Minibinder design against a Pseudomonas 3'-5' exoribonuclease

Target sequence: MPFAFLDTEFTSLTAHAKLVSLALVIPEGPEFYVELPQNWALADCTDFVVDIVLPQLEPAQYGMSVPEARDALWQFLSRFDEEIIVCCDAPLWDWEFFSQLAYRHGKWPANVRNAPRKSYDLIPDLAEAIAEEQVPHHALLDARLAAELYLAATRR

Starting binder sequence: MKIKEALEIIKELREIFKDNKSEMEELDFLESIIESKDGKGDDEVDLKAFKYIKRLEAYAKLKKKR

Folding the sequences together gives this model.
């Protein structure tokens, strides 16, 4: 069964967080990435997000409305015959954002486990591997990093 | 990172970001998550809190540079 490494960028670490971008990366497999430029406003963003996260976005290439992103996510997930297990660092945020996007017309994707796996359980040295200066703070690049660390841990 | 260490770092970050309303709001939220656990000062913070504290520490260093 494939693991899909989930990462998100969002406007702030608060109860008012709004999703900026979302990625799913399957190790040695396909990737999903979307940006949601109409889902947030500059006033929602912390200075960190404005200075570090937003300049890396490419909304002309990856920007979608929420309904378009939901449809694209469902199309991506439908490619898999096996159960997909979503892996993330922060169920309170990453999984919650994924869940809100993944529910489509009141239905959960049939081949996606409706419970996340913590990336820390799969990558024993994850905390040591996360040097803040090395983290890009881009959902796709951060998800790729997690997938690469997972492969390194399993190949040992 | 132990809860007591995280709270000390948050205290330092509050001084650095005292005039930054959005970062102060994040620090309030982080502290509430850490304190809402029924853990003692020697218990460890979860991975997300650890990563956000490190993120804010790195950002504080960038803001000190000119």
């Amino acid at each position: 069964m494939p693991f899909a490494f989930l990462d998100t960028e969002f406007t702030s670490l608060t109860a008012h967080a709004k999703l900026v971008s979302l990625a799913l990366v399957i190790p040695e497999g396909p990737e999903f990435y979307v940006e949601l430029p109409q889902n947030w406003a500059l006033a929602d963003c912390t200075d960190f997000v404005v200075d570090i996260v937003l300049p890396q976005l490419e909304p002309a290439q990856y920007g979608m409305s929420v309904p378009e992103a939901r449809d694209a996510l469902w199309q991506f997930l439908s490619r898999f015959d096996e159960e997909i297990i979503v892996c993330c660092d922060a169920p309170l945020w990453d999984w919650e954002f994924f869940s809100q996007l993944a529910y489509r017309h009141g239905k959960w994707p049939a081949n996606v486990r409706n419970a996340p796996r913590k990336s820390y359980d799969l990558i024993p040295d994850l905390a040591e591997a996360i040097a803040e200066e090395q983290v890009p703070h881009h959902a796709l690049l951060d998800a790729r990093l997690a997938a690469e660390l997972y492969l390194a841990a399993t190949r040992r | 990172m132990k809860i007591k260490e995280a709270l000390e770092i948050i205290k330092e970050l509050r001084e650095i970001f005292k005039d930054n309303k959005s970062e102060m709001e994040e620090l309030d939220f982080l502290e509430s998550i850490i304190e809402s656990k029924d853990g003692k000062g020697d218990d460890e913070v979860d991975l997300k809190a650890f990563k956000y504290i490190k993120r804010l520490e790195a950002y504080a260093k960038l803001k000190k540079k000119r």

All structures and binding outcomes here were predicted computationally, and none was measured in an experiment.

1. The variant with E to Q at position 26 was compared with the starting design, the initial incumbent. Its predicted binding was equivalent, and it was not kept. From the binder's second helix, both side chains hydrogen-bonded to the backbone of target L13 and lay against L13 and T46, with glutamine also touching S12. The negative charge therefore seemed dispensable here.

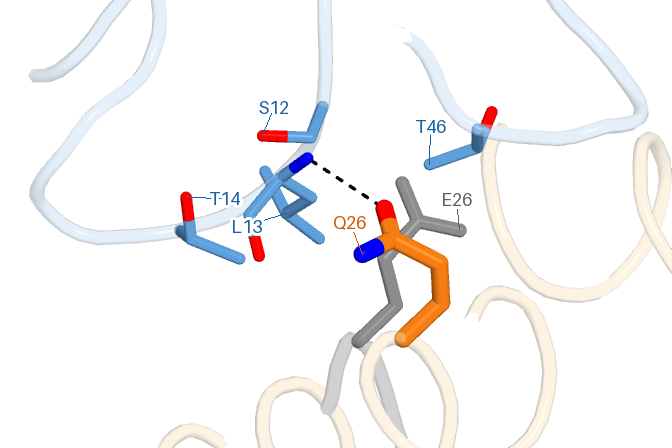
E to Q at position 26 near target S12, L13, T14 and T46, with the old side chain gray, the new one orange and target residues blue. Dashes in these pictures mark polar contacts in a single prediction; the text goes by what most predictions agree on, which may be fewer bonds.

2. Engineered into the incumbent, L to Y at position 47 left predicted binding about the same and was not adopted. In the binder's third helix, tyrosine met the same target residues as leucine: D89, Y120, L126 and A127. Elsewhere, binder Y52 gained contact with target W93, while binder K51 lost target I130.

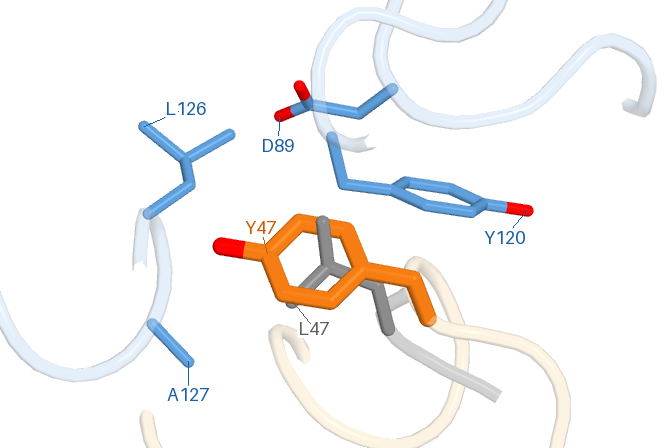
L to Y at position 47, with target D89, Y120, L126 and A127.

3. L to F at position 47 made predicted binding much stronger, and this variant became the incumbent. Phenylalanine kept leucine's contacts and added target I130, which binder F50 now also reached. An aromatic ring probably filled this largely nonpolar patch better, a benefit that tyrosine's hydroxyl may have cancelled through crowding or the cost of burial.

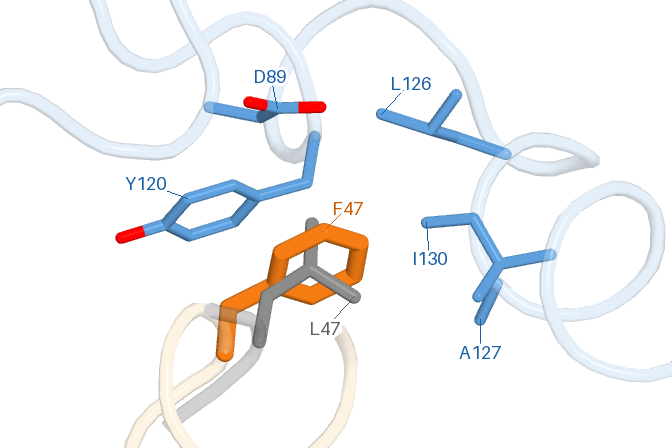
L to F at position 47, with target D89, Y120, L126, A127 and I130.

4. The variant with Y to M at position 59 was predicted to bind far worse and was dropped. In the third helix, tyrosine had rested against target D47, F48 and D51, hydrogen-bonding to D51 and the D47 backbone. Methionine offered neither a ring nor a hydroxyl, and the binder could no longer be placed reliably.

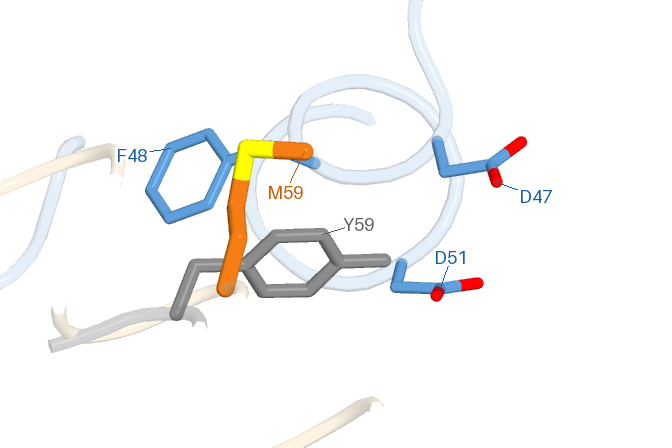
Y to M at position 59, with target D47, F48 and D51.

5. Introducing K to D at position 51 loosened predicted binding, so lysine stayed. It had formed a salt bridge with target D89, whereas aspartate set one negative charge beside another. That repulsion probably outweighed a new salt bridge between binder R55 and target E9. Contact with target I130 survived.

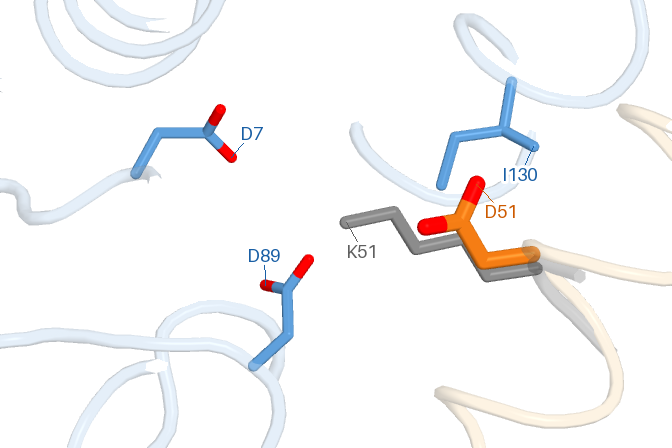
K to D at position 51, with target D7, D89 and I130.

6. Y to D at position 59 made predicted binding much weaker and was rejected. The model gave no trustworthy arrangement of the complex. Aspartate was presumably too short to replace tyrosine's packing and hydrogen bonds, and it brought negative charge toward target D47 and D51.

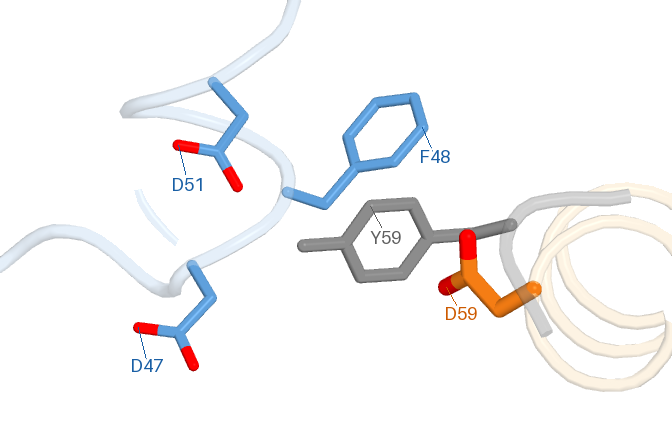
Y to D at position 59, with target D47, F48 and D51.

7. The variant with E to K at position 26 was judged far worse in predicted binding and was discarded. Its placement on the target was too uncertain to read contacts from. Glutamate and glutamine could both accept a hydrogen bond from the target L13 backbone, so lysine's inability to do so was a plausible cause.

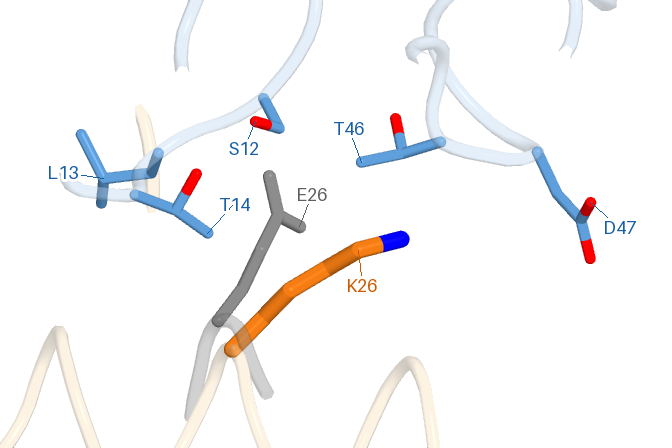
E to K at position 26, with target S12, L13, T14, T46 and D47.

8. In the incumbent, E to D at position 26 greatly tightened predicted binding and was carried forward. Aspartate kept the hydrogen bond to the target L13 backbone and traded contact with T46 for S12, while binder E23 settled against target T46 and D47. A shorter acceptor may have seated the helix better and held the bond with less flexibility, though the contacts alone hardly explained so large a gain.

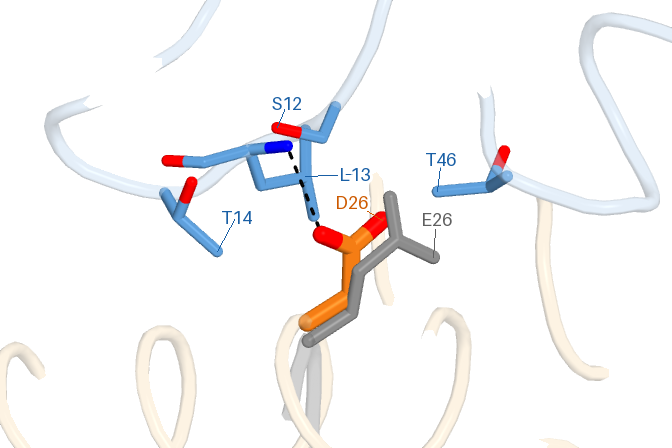
E to D at position 26, with target S12, L13, T14 and T46.

9. Y to L at position 52 made predicted binding much weaker, and the incumbent stood. From the third helix, tyrosine had touched target F10, L13 and W93, but leucine failed to reach F10. Binder F47 also lost target I130, and binder K48 lost target L92. The large ring appeared to fill this hydrophobic site and steady the surrounding contacts.

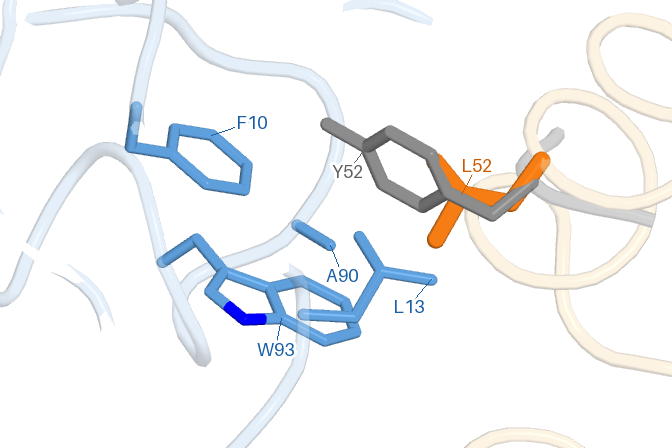
Y to L at position 52, with target F10, L13, A90 and W93.

10. The variant with F to H at position 29 was predicted to bind worse and was set aside. In the second helix, phenylalanine had contacted target L13, T14, L92 and W93. Histidine kept only L13 and T14, although it added a hydrogen bond to the L13 backbone and binder I33 reached target W93. A polar ring may have been a poor match for these mostly nonpolar surroundings.

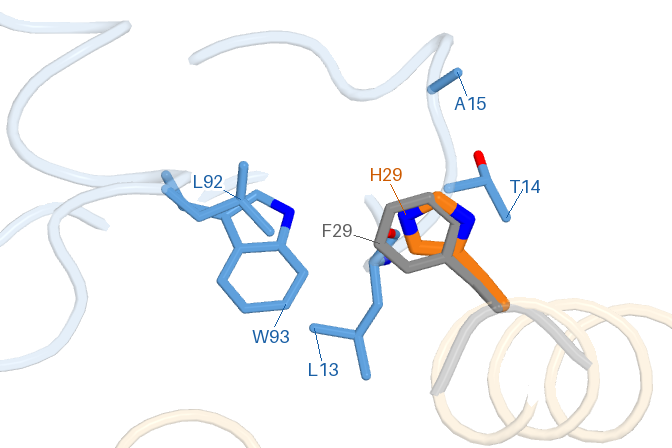
F to H at position 29, with target L13, T14, A15, L92 and W93.

11. The mutation E to D at position 25 preserved predicted binding and was not retained. Both side chains only grazed target T14 from the second helix. The shortening that mattered at position 26 had no clear effect here, probably because this residue lay at the edge of the interface.

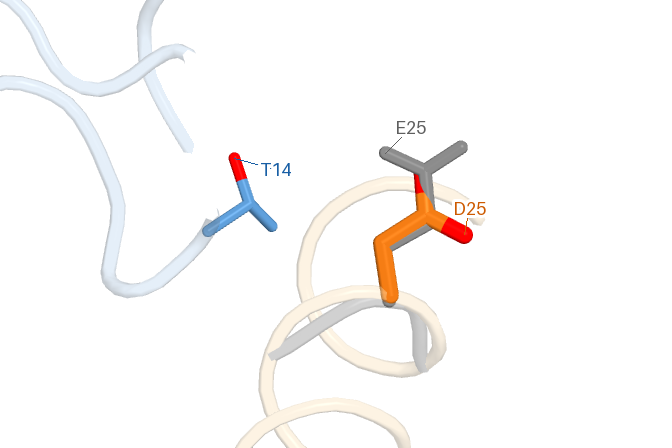
E to D at position 25, with target T14.

12. F to L at position 47, restoring the starting residue, made predicted binding much weaker, so phenylalanine remained. Leucine held on to target Y120 but lost D89, L126, A127 and I130, and binder F50 came away from target A127. This supported the view that the patch needed a large nonpolar ring.

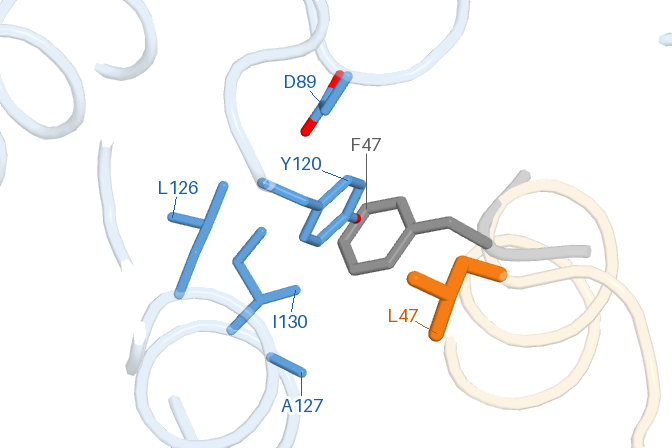
F to L at position 47, with target D89, Y120, L126, A127 and I130.

13. The variant with E to K at position 23 had far worse predicted binding and was not kept. No dependable binding position emerged. From the second helix, glutamate had hydrogen-bonded to the backbone of target D47 and F48, despite lying close to the negative D47 side chain. Those bonds, which lysine could not accept, apparently mattered more than matching the nearby charge.

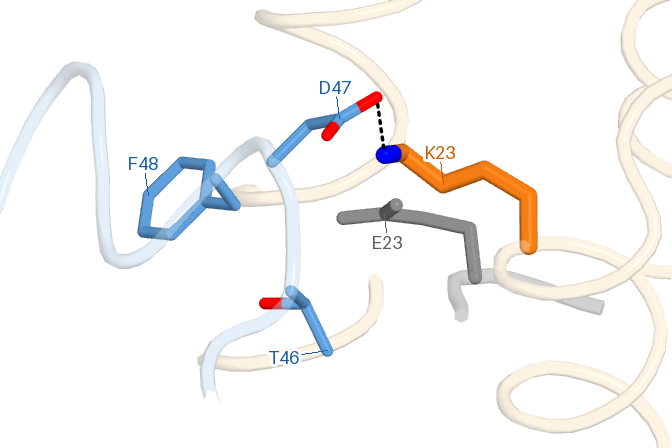
E to K at position 23, with target T46, D47 and F48.

14. Placed in the incumbent, Y to K at position 59 sharply loosened predicted binding and was dropped. The model could not settle on how the proteins met. Lysine might in principle have paired with target D47 or D51, but charge seemed no substitute for tyrosine's hydrogen bonds and its packing against target F48 and I52.

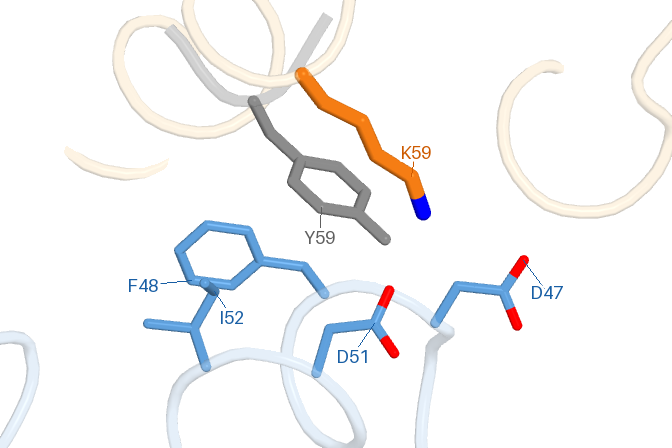
Y to K at position 59, with target D47, F48, D51 and I52.

15. F to V at position 50 made predicted binding weaker, leaving the incumbent in place. Phenylalanine had leaned from the third helix onto target A127, whereas valine made no consistent contact with the target. It was probably too short to span the gap.

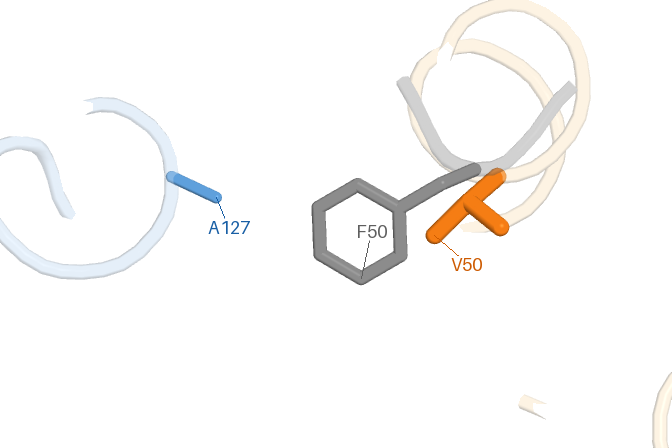
F to V at position 50, with target A127.

16. The variant with Y to I at position 59 was predicted to bind far worse and was rejected. As with methionine, aspartate and lysine, the binder's placement became unreliable. Hydrophobic bulk alone seemed insufficient where tyrosine had supplied both a flat ring and hydrogen bonds to target D47 and D51.

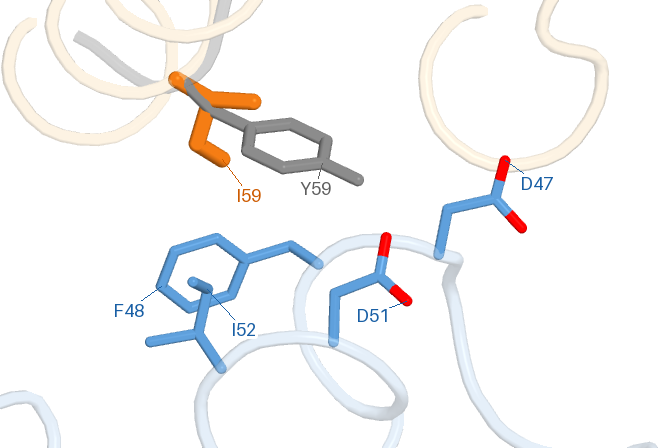
Y to I at position 59, with target D47, F48, D51 and I52.

17. Introducing L to I at position 62 left predicted binding essentially unchanged, and leucine stayed. Both residues merely brushed target I52 from the third helix, so the different branching probably had little to act on.

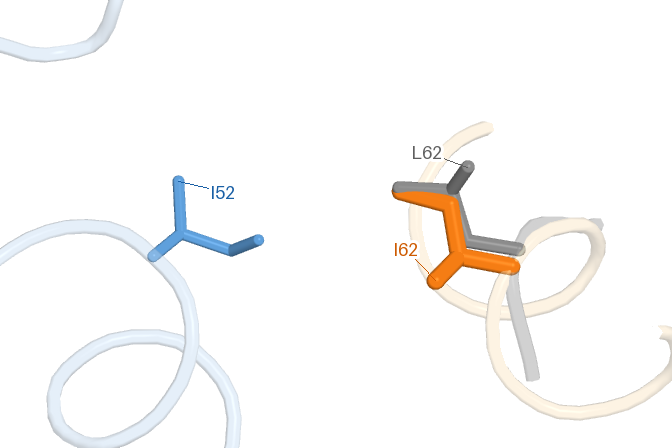
L to I at position 62, with target I52.

18. F to V at position 29 made predicted binding stronger, and this variant became the incumbent. Valine kept target L13 and T14 but gave up L92 and W93. Binder I33 reached target W93, and binder F50 and K54 gained target I130. Histidine had lost the same contacts and also brought I33 to W93, so the advantage may have come from a small, nonpolar side chain letting the helices settle more closely.

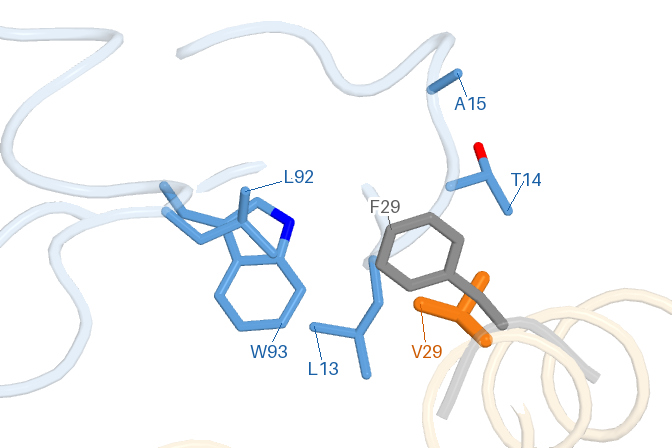
F to V at position 29, with target L13, T14, A15, L92 and W93.

The best design combined L to F at position 47, E to D at position 26 and F to V at position 29. It was predicted to bind far better than the starting design, with a confidently modelled interface.

Final binder sequence: MKIKEALEIIKELREIFKDNKSEMEDLDVLESIIESKDGKGDDEVDFKAFKYIKRLEAYAKLKKKR

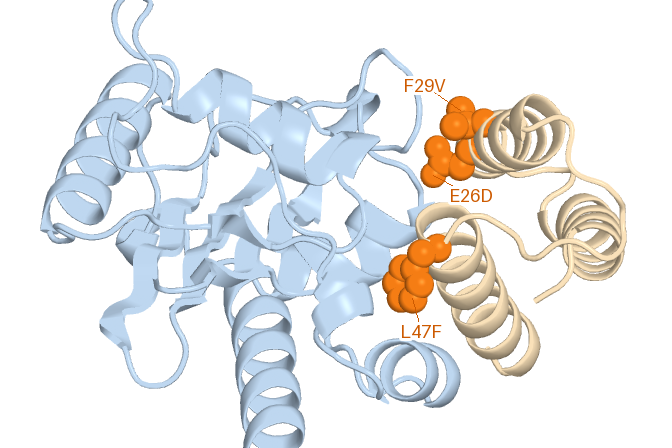
The final complex, with the target pale blue, the binder pale orange and the side chains that differ from the start shown as orange spheres.

On the binder's second helix, the predictions favored hydrogen-bond acceptors facing the target's backbone. These were glutamate at position 23 for target D47 and F48, and the short aspartate at position 26 for target L13. Lysine was strongly disfavored at both. At position 29, beside target L13 and T14, small nonpolar valine was preferred to phenylalanine, and polar histidine fared worst.

On the third helix, the predictions favored aromatic rings and a well-placed positive charge. Phenylalanine at position 47 suited the patch around target Y120, L126, A127 and I130 better than leucine or tyrosine, with binder F50 covering A127 and I130 alongside. Binder Y52 filled the site formed by target F10, L13 and W93, and binder Y59 combined packing with hydrogen bonds at target D47 and D51. Binder K51 paired with target D7 and D89 in the final model. The changes to avoid, by these predictions, were smaller aliphatic residues at binder positions 47, 50 and 52, an acid at 51, and any of the tested replacements for Y59. Conservative changes at peripheral positions 25 and 62 made little predicted difference.